Substitutions in a designed minibinder against a lactoylglutathione lyase family enzyme

The target is a catechol 2,3-dioxygenase-like lactoylglutathione lyase family enzyme.

Target sequence: MERHQGRLIDHVHLRVSDLEASRRFYRAVLQALGHDFTSESAEHFACDELWVDQAEGPVSRVHLAFQAKNRESVHAFHAAALSAGGQDNGGPGERSYHPGYYAAFAFDPDGHNIEAAHHGPRERSASSVVVTAAGSG
Starting binder sequence: SSDYYYRVLVMIFRKEDGEVDLVAAVKEELPDLESALAFAQSAIAEYPLTEAPFELLDADDDDDDDVEAIYMLEVSDDGSGYSAVALITQYRRS

Structure prediction before any mutation:
């Protein structure tokens, strides 16, 4: 059975109460997962589909799961999250969701429940989908 | 040819005035555990961190393709403002 990833969610816009606290948290956890920010400024930071900026009012909490390439990345994510100001919400371990599901959870500075999940050995048709601007021809 | 190789990830954090920065993130692939430990400890030794051992984690006995073992070092901030997380993952060559 094939599962599709990447064709439904175009982006996630996360609003945060303290942009600099969030910038430090997400830089650490994303680097632990092997990612650098793809853009940033005084008013935002982004990594691929994720865009984060300052909320102008109350923050709605969300649960987001990042893909982890292996179990070591799940451990690195969890340790980085706790070191970077996050709050523990579940250490690295197997979950009953399906065989091979390995994940860790931490609350970010706003209480967003952030997860890194590894689903066990899987074949992927590509490491990512590369989108380029239409050529002018 | 060796039956294993090791990947090292060392992250060093600095906390100052309630802010935490990731001041170093180094990665390396090494042929044996001794060299992996030496690399990780050398990177950690550049910072004023409390000494801590690598501990074996039993994270994936039955279901990861290539991983034989995972070792983790975690050094909490003891007042210096520095903390660290390091991982050494032992992979089986295919």
């Amino acid at each position: 059975m094939e599962r599709h990833q990447g064709r439904l969610i175009d982006h996630v816009h996360l609003r945060v109460s303290d942009l600099e606290a969030s910038r430090r948290f997400y830089r650490a956890v994303l680097q632990a997962l092997g990612h650098d920010f793809t853009s940033e400024s005084a008013e935002h930071f982004a990594c691929d589909e994720l865009w984060v900026d300052q909320a102008e009012g109350p923050v709605s909490r969300v649960h987001l799961a990042f893909q982890a390439k292996n179990r070591e990345s799940v451990h690195a994510f969890h340790a980085a999250a706790l070191s970077a100001g996050g709050q523990d919400n579940g250490g690295p371990g197997e979950r009953s969701y399906h065989p091979g599901y390995y994940a860790a959870f931490a609350f970010d500075p706003d209480g967003h429940n952030i997860e890194a999940a590894h689903h066990g050995p899987r074949e992927r048709s590509a490491s990512s989908v590369v989108v380029t601007a239409a050529g002018s021809g | 040819s060796s039956d294993y190789y090791y990947r090292v990830l060392v992250m060093i954090f600095r906390k100052e005035d309630g802010e935490v920065d990731l001041v170093a993130a180094v990665k390396e692939e090494l042929p044996d555990l001794e060299s992996a430990l030496a690399f990780a400890q050398s990177a950690i030794a550049e910072y004023p961190l409390t000494e801590a051992p690598f501990e074996l984690l039993d994270a994936d006995d039955d279901d990861d393709d290539d991983v034989e073992a995972i070792y983790m070092l975690e050094v909490s901030d003891d007042g210096s403002g520095y903390s660290a997380v390091a991982l050494i993952t032992q992979y089986r060559r295919s």

Every structure here is a computer model, and every binding effect is a prediction scored from those modelled interfaces, not a measurement.

The first design changes M to V at position 11 of the binder. If this substitution is introduced, the predicted verdict for binding is impairment, so the starting sequence remains the template. M11 sits on strand 1, where its side chain rests against A32 and A80 of the target. The model gives no trustworthy placement for V11, so its own contacts cannot be read. A likely reason is size: V is hydrophobic too, but shorter, and may fill less of the space beside these small alanines.

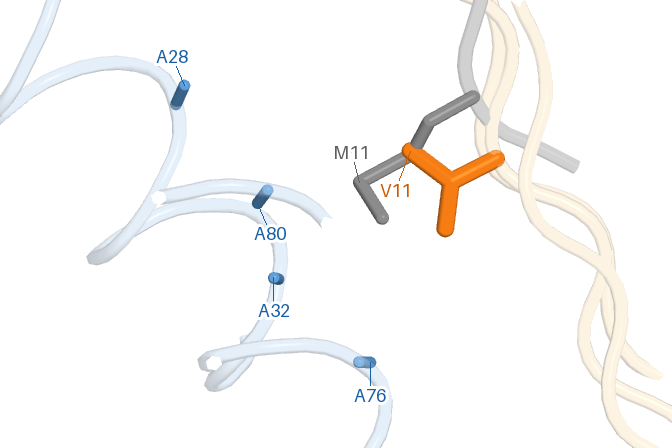
M to V at position 11, shown with A28, A32, A76 and A80 of the target; the old side chain is gray, the new one orange and the target's residues blue. The close-ups each come from a single predicted structure, whose polar contacts are dashed; the text goes by what most predictions agree on, which may be fewer bonds.

The next design pairs F to Y at position 13 with A to L at position 59. If both go ahead, the template is predicted to be the better binder of the target, and it is kept. F13, on strand 1, lies against the target's A28 and S83, while A59, on strand 3, has no lasting contact. Neither new side chain is placed reliably. Y keeps the aromatic ring but adds a polar hydroxyl, which may suit this spot less well, though the pair cannot show which substitution does the harm.

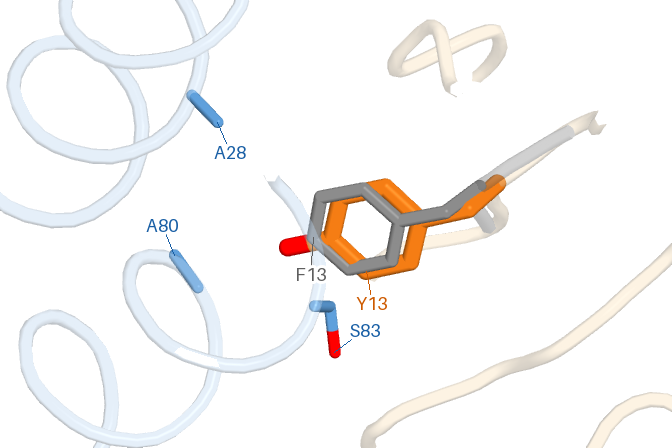
F to Y at position 13, with A28, A80 and S83 of the target.

Now M to T at position 11 is combined with E to Y at position 19. For this variant, predicted affinity for the target falls relative to the template, which stays in place. In the template, M11 covers the target's A32 and A80, and E19, on strand 2, forms a salt bridge with the target's R24. The modelled pose of the variant is too uncertain to show what replaces them. Y carries no charge to pair with R24, and T is smaller and more polar than M; either could contribute, and the design does not separate them.

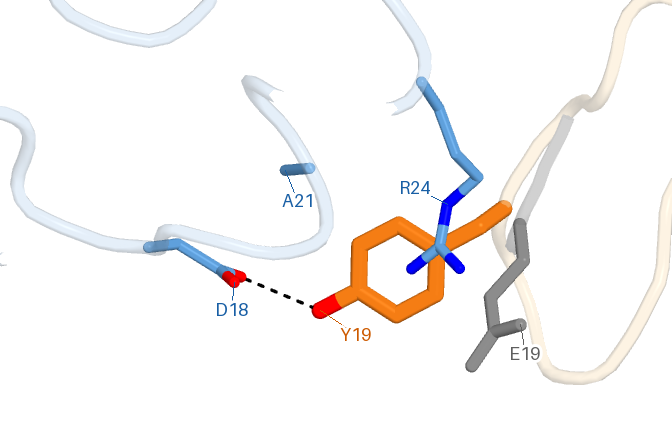
E to Y at position 19, with D18, A21 and R24 of the target.

F to T at position 13 comes next, alone. Its consequence for complex formation with the target is a predicted loss, and the template is unchanged. The aromatic ring of F13 sits against the target's A28 and S83, and no dependable position is found for T13. T is much smaller and partly polar, so it probably covers less of this surface. Because nothing else changes, the loss belongs to this substitution.

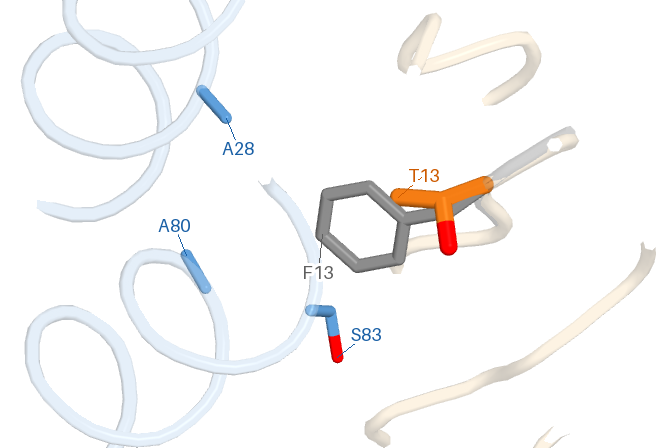
F to T at position 13, laid onto the earlier design's pose, with A28, A80 and S83 of the target.

The following design changes E to K at position 19. If this substitution is introduced, the predicted verdict for binding is improvement, and K19 is carried forward in a new template. E19 has a salt bridge with the target's R24; K19 gives that up yet still lies against the same residue. Two positive charges side by side would not normally be expected to help, and the contacts do not explain the gain. They do suggest that the original salt bridge is dispensable.

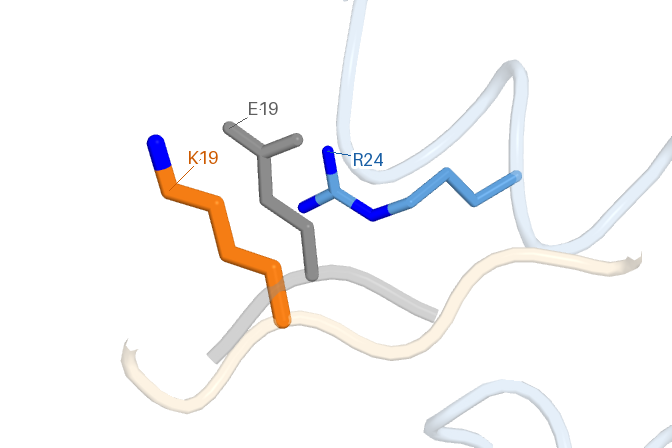
E to K at position 19, with R24 of the target.

At position 70, on strand 4, I is replaced by L. If this goes ahead, the template is predicted to be matched as a binder of the target, and it is retained with I70. The contact moves from the target's R71 to its H75, while the binder's L57 loses its own hold on H75. I and L are hydrophobic and alike in size, which may be why the exchange is neutral overall.

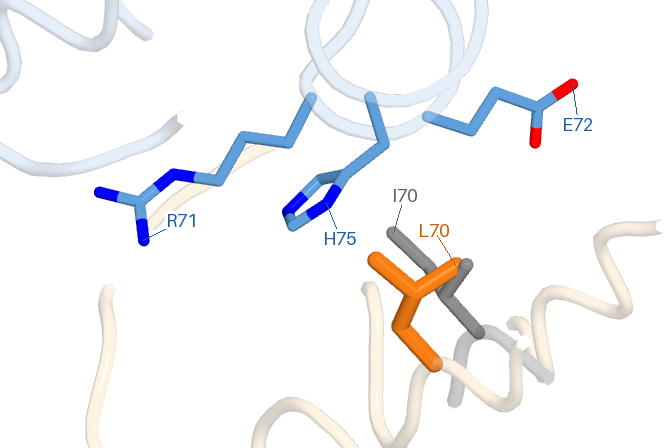
I to L at position 70, with R71, E72 and H75 of the target.

Position 22, on strand 2, changes from L to I. For this variant, predicted affinity for the target falls relative to the template, so L22 stays. L22 rests on the target's A28 and Q31; I22 instead meets R24 and R27, and the whole binder shifts. M11 trades A32 and A80 for A28, F13 reaches A84, and L87 loses H75. The binder's D21 gains a salt bridge with the target's R24, but this does not make up the difference. L and I are the same size, so the branching of the side chain seems to matter here.

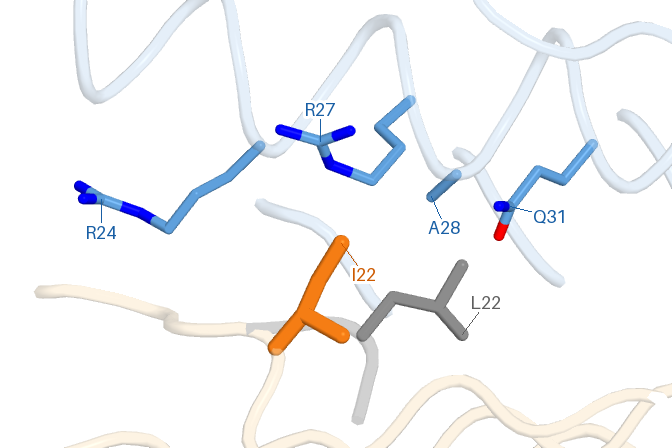
L to I at position 22, with R24, R27, A28 and Q31 of the target.

F to L at position 13 is then tried together with I to T at position 70. The consequence for complex formation with the target is a large predicted loss, and the template does not change. By this stage F13 lies against the target's A80 and S83, and I70 against R71. No reliable arrangement emerges for either replacement. L lacks the aromatic ring and T is less hydrophobic than I, so both may cost something, but their shares are unknown.

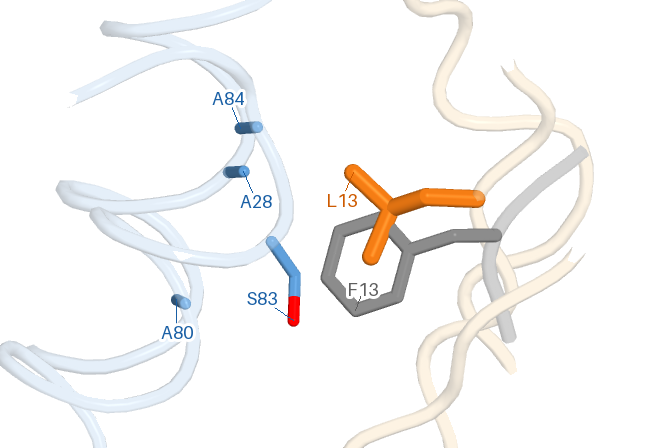
F to L at position 13, with A28, A80, S83 and A84 of the target.

Two neighbors on strand 1 change in the next design: M to Q at position 11 and F to K at position 13. If these are introduced, the predicted verdict for binding is severe impairment, and the template holds. M11 covers the target's A32 and A80, and F13 its A80 and S83. Both replacements leave the modelled pose unsettled. Q is polar and K is charged, a probable mismatch for a surface made largely of alanine, although the two effects remain entangled.

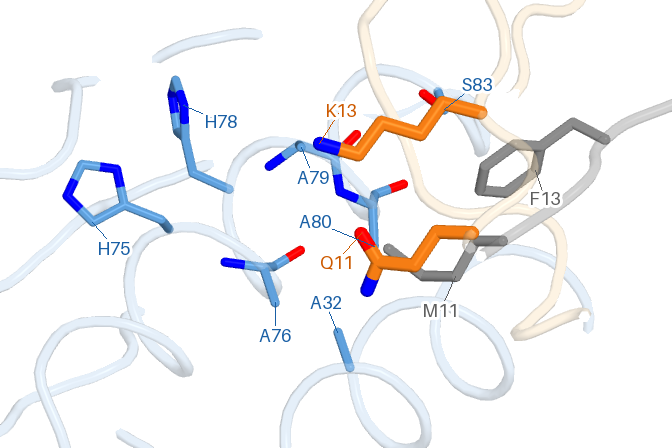
M to Q at position 11 and F to K at position 13, laid onto the earlier design's pose, with A32, H75, A76, H78, A79, A80 and S83 of the target.

M to S at position 11 is a single substitution. If it goes ahead, the template is predicted to be much the better binder of the target, and M11 is kept. Its contacts with the target's A32 and A80 have no dependable counterpart in the variant. S is both small and polar, so it likely offers little to these alanines.

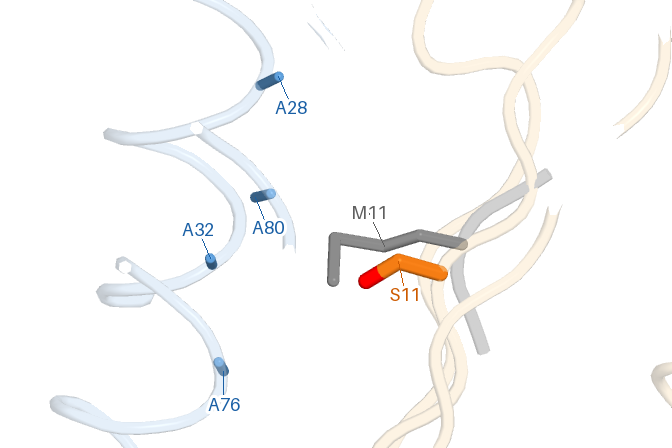
M to S at position 11, with A28, A32, A76 and A80 of the target.

Position 65 lies in a loop, and here D becomes E. For this variant, predicted affinity for the target rises relative to the template, and E65 joins the new one. The charge is unchanged and the side chain is longer. Before and after, the residue makes only slight contact with the target's R71 and H118, so the contacts give no clear reason for the gain.

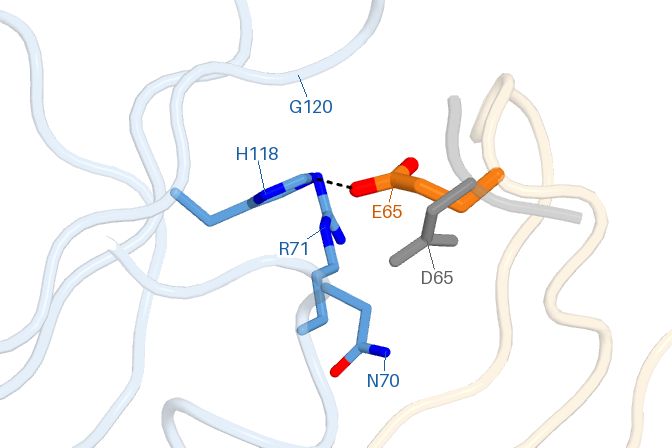
D to E at position 65, with N70, R71, H118 and G120 of the target.

The next design joins E to P at position 34 with D to T at position 60. The consequence for complex formation with the target is a predicted gain, and both substitutions enter the template. Position 34, on helix 1, has no lasting contact with the target in either form. Position 60, on strand 3, goes from none to a light touch on the target's R71. Nearby, the backbone of A59 gains a hydrogen bond to R71 while D58 loses its salt bridge with it. This mixed exchange does not explain the improvement, and credit cannot be assigned to either substitution.

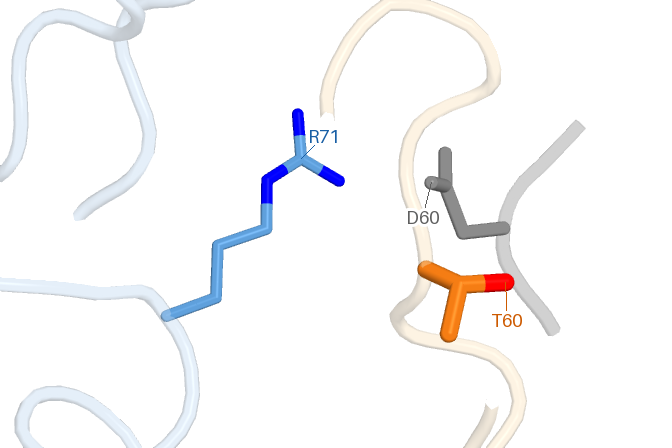
D to T at position 60, with R71 of the target.

L to V at position 57, also on strand 3, follows. If this substitution is introduced, the predicted verdict for binding is improvement, and V57 is carried forward. Both side chains rest on the target's H75. Around them, D58 regains its salt bridge with the target's R71, T60 settles against R71, and E65 reaches P121; in return, F13 loses A28 and the backbone of A59 loses its hydrogen bond to R71. The smaller V keeps the local contact, and the restored pairing of opposite charges may be part of the benefit.

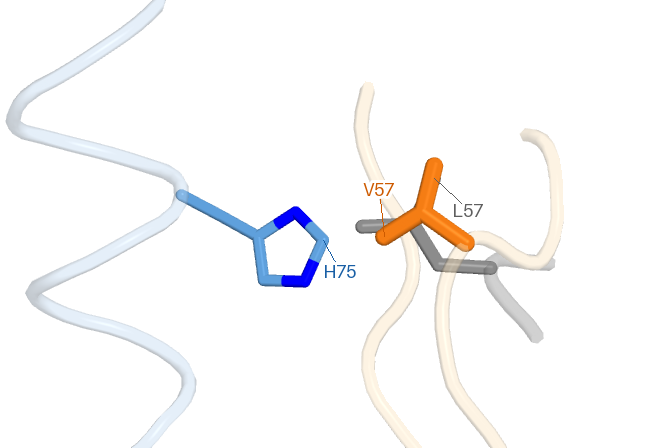
L to V at position 57, with H75 of the target.

On helix 1, S changes to D at position 35. If this goes ahead, the template is predicted to be matched as a binder of the target, and S35 is retained. Neither residue has a lasting contact with the target, which probably explains the small effect. T60 does lose its contact with the target's R71, without a noticeable cost.

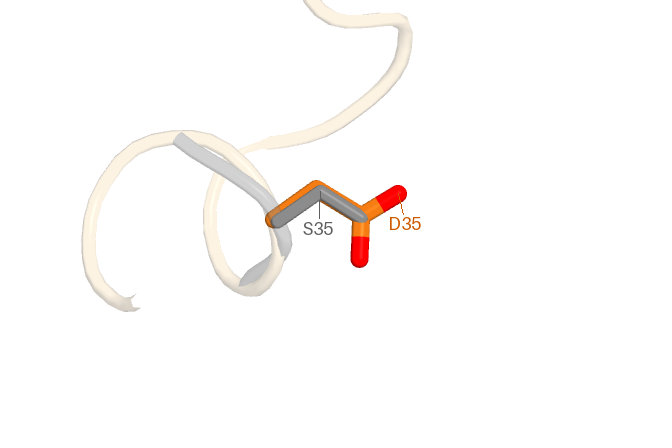
S to D at position 35, with no target residue close enough to be drawn.

L to M at position 22 is now paired with I to N at position 70. For this variant, predicted affinity for the target falls sharply relative to the template, which is left as it was. M22 keeps the target's A28 but exchanges Q31 for R27, while N70 keeps E72 and loses R71. D58 and T60 also lose R71, and E65 loses P121. New contacts appear, including a salt bridge between the binder's K27 and the target's D36, yet they do not compensate. The polar N is a plausible contributor, but the pair leaves the blame undivided.

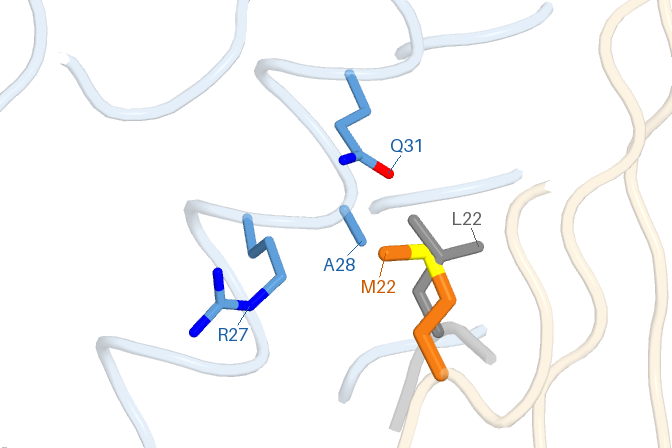
L to M at position 22, with R27, A28 and Q31 of the target.

Another design combines A to L at position 25, on strand 2, with P to T at position 53, in a loop. The consequence for complex formation with the target is a predicted gain, and both are adopted. A25 only grazes the target's Q31, whereas L25 lies firmly against it, as its larger side chain would allow. Position 53 has no lasting contact either way. Elsewhere, R7 forms a salt bridge with the target's E72, E65 a hydrogen bond with H118, and L87 a contact with H75, while T60 loses R71. L25 may well help, but the design does not isolate it from T53.

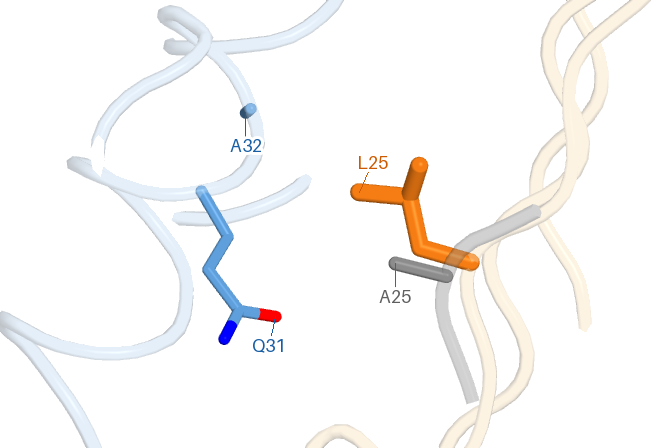
A to L at position 25, with Q31 and A32 of the target.

That last design is the overall best. It carries K19, L25, P34, T53, V57, T60 and E65, and it is predicted to bind far better than the starting sequence, through an interface modelled with confidence. Whether it binds in reality is unknown.

Final binder sequence: SSDYYYRVLVMIFRKEDGKVDLVALVKEELPDLPSALAFAQSAIAEYPLTEATFELVDATDDDDEDVEAIYMLEVSDDGSGYSAVALITQYRRS

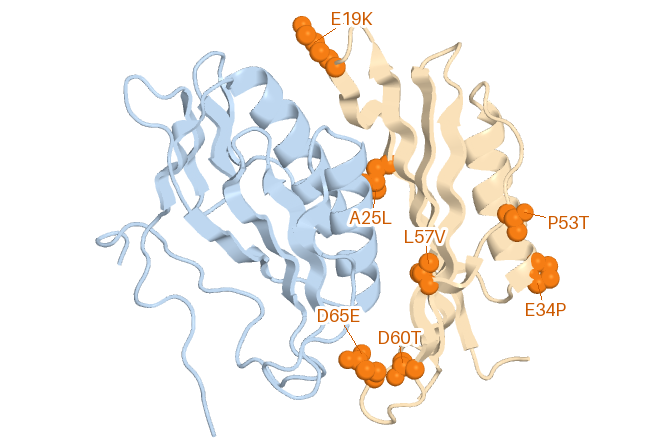
The whole final complex, with the target pale blue, the binder pale orange, and the side chains that differ from the start as orange spheres.

What this target wants, as far as the predictions show, begins with a hydrophobic strand 1 facing its alanine-rich helices. They favor M at position 11: V and S each lower predicted binding alone, and T and Q appear only in weaker pairs. They favor F at position 13, where T alone is worse and Y, L and K all occur in losing combinations. Small or polar side chains are best avoided at both.

On strand 2, L is favored at position 22 over I, while M is tested only beside another substitution. K is preferred to E at position 19 despite facing the target's R24, so opposite charge is not a safe guide there. A large hydrophobic residue at position 25 looks promising against Q31, with the doubt that it arrives together with T53.

Near the target's R71, H75 and H118, the predictions favor V at position 57 and E at position 65, with D58 available to pair with R71. T60 is favored only in company with P34. At position 70, I and L are interchangeable, and the polar T and N are suspect because both appear in heavily weakened pairs. Strand 5, where V85, L87, T89 and Y91 meet the target's A79, A76, H75 and E72, is never varied, so keeping it is the cautious choice rather than a tested lesson.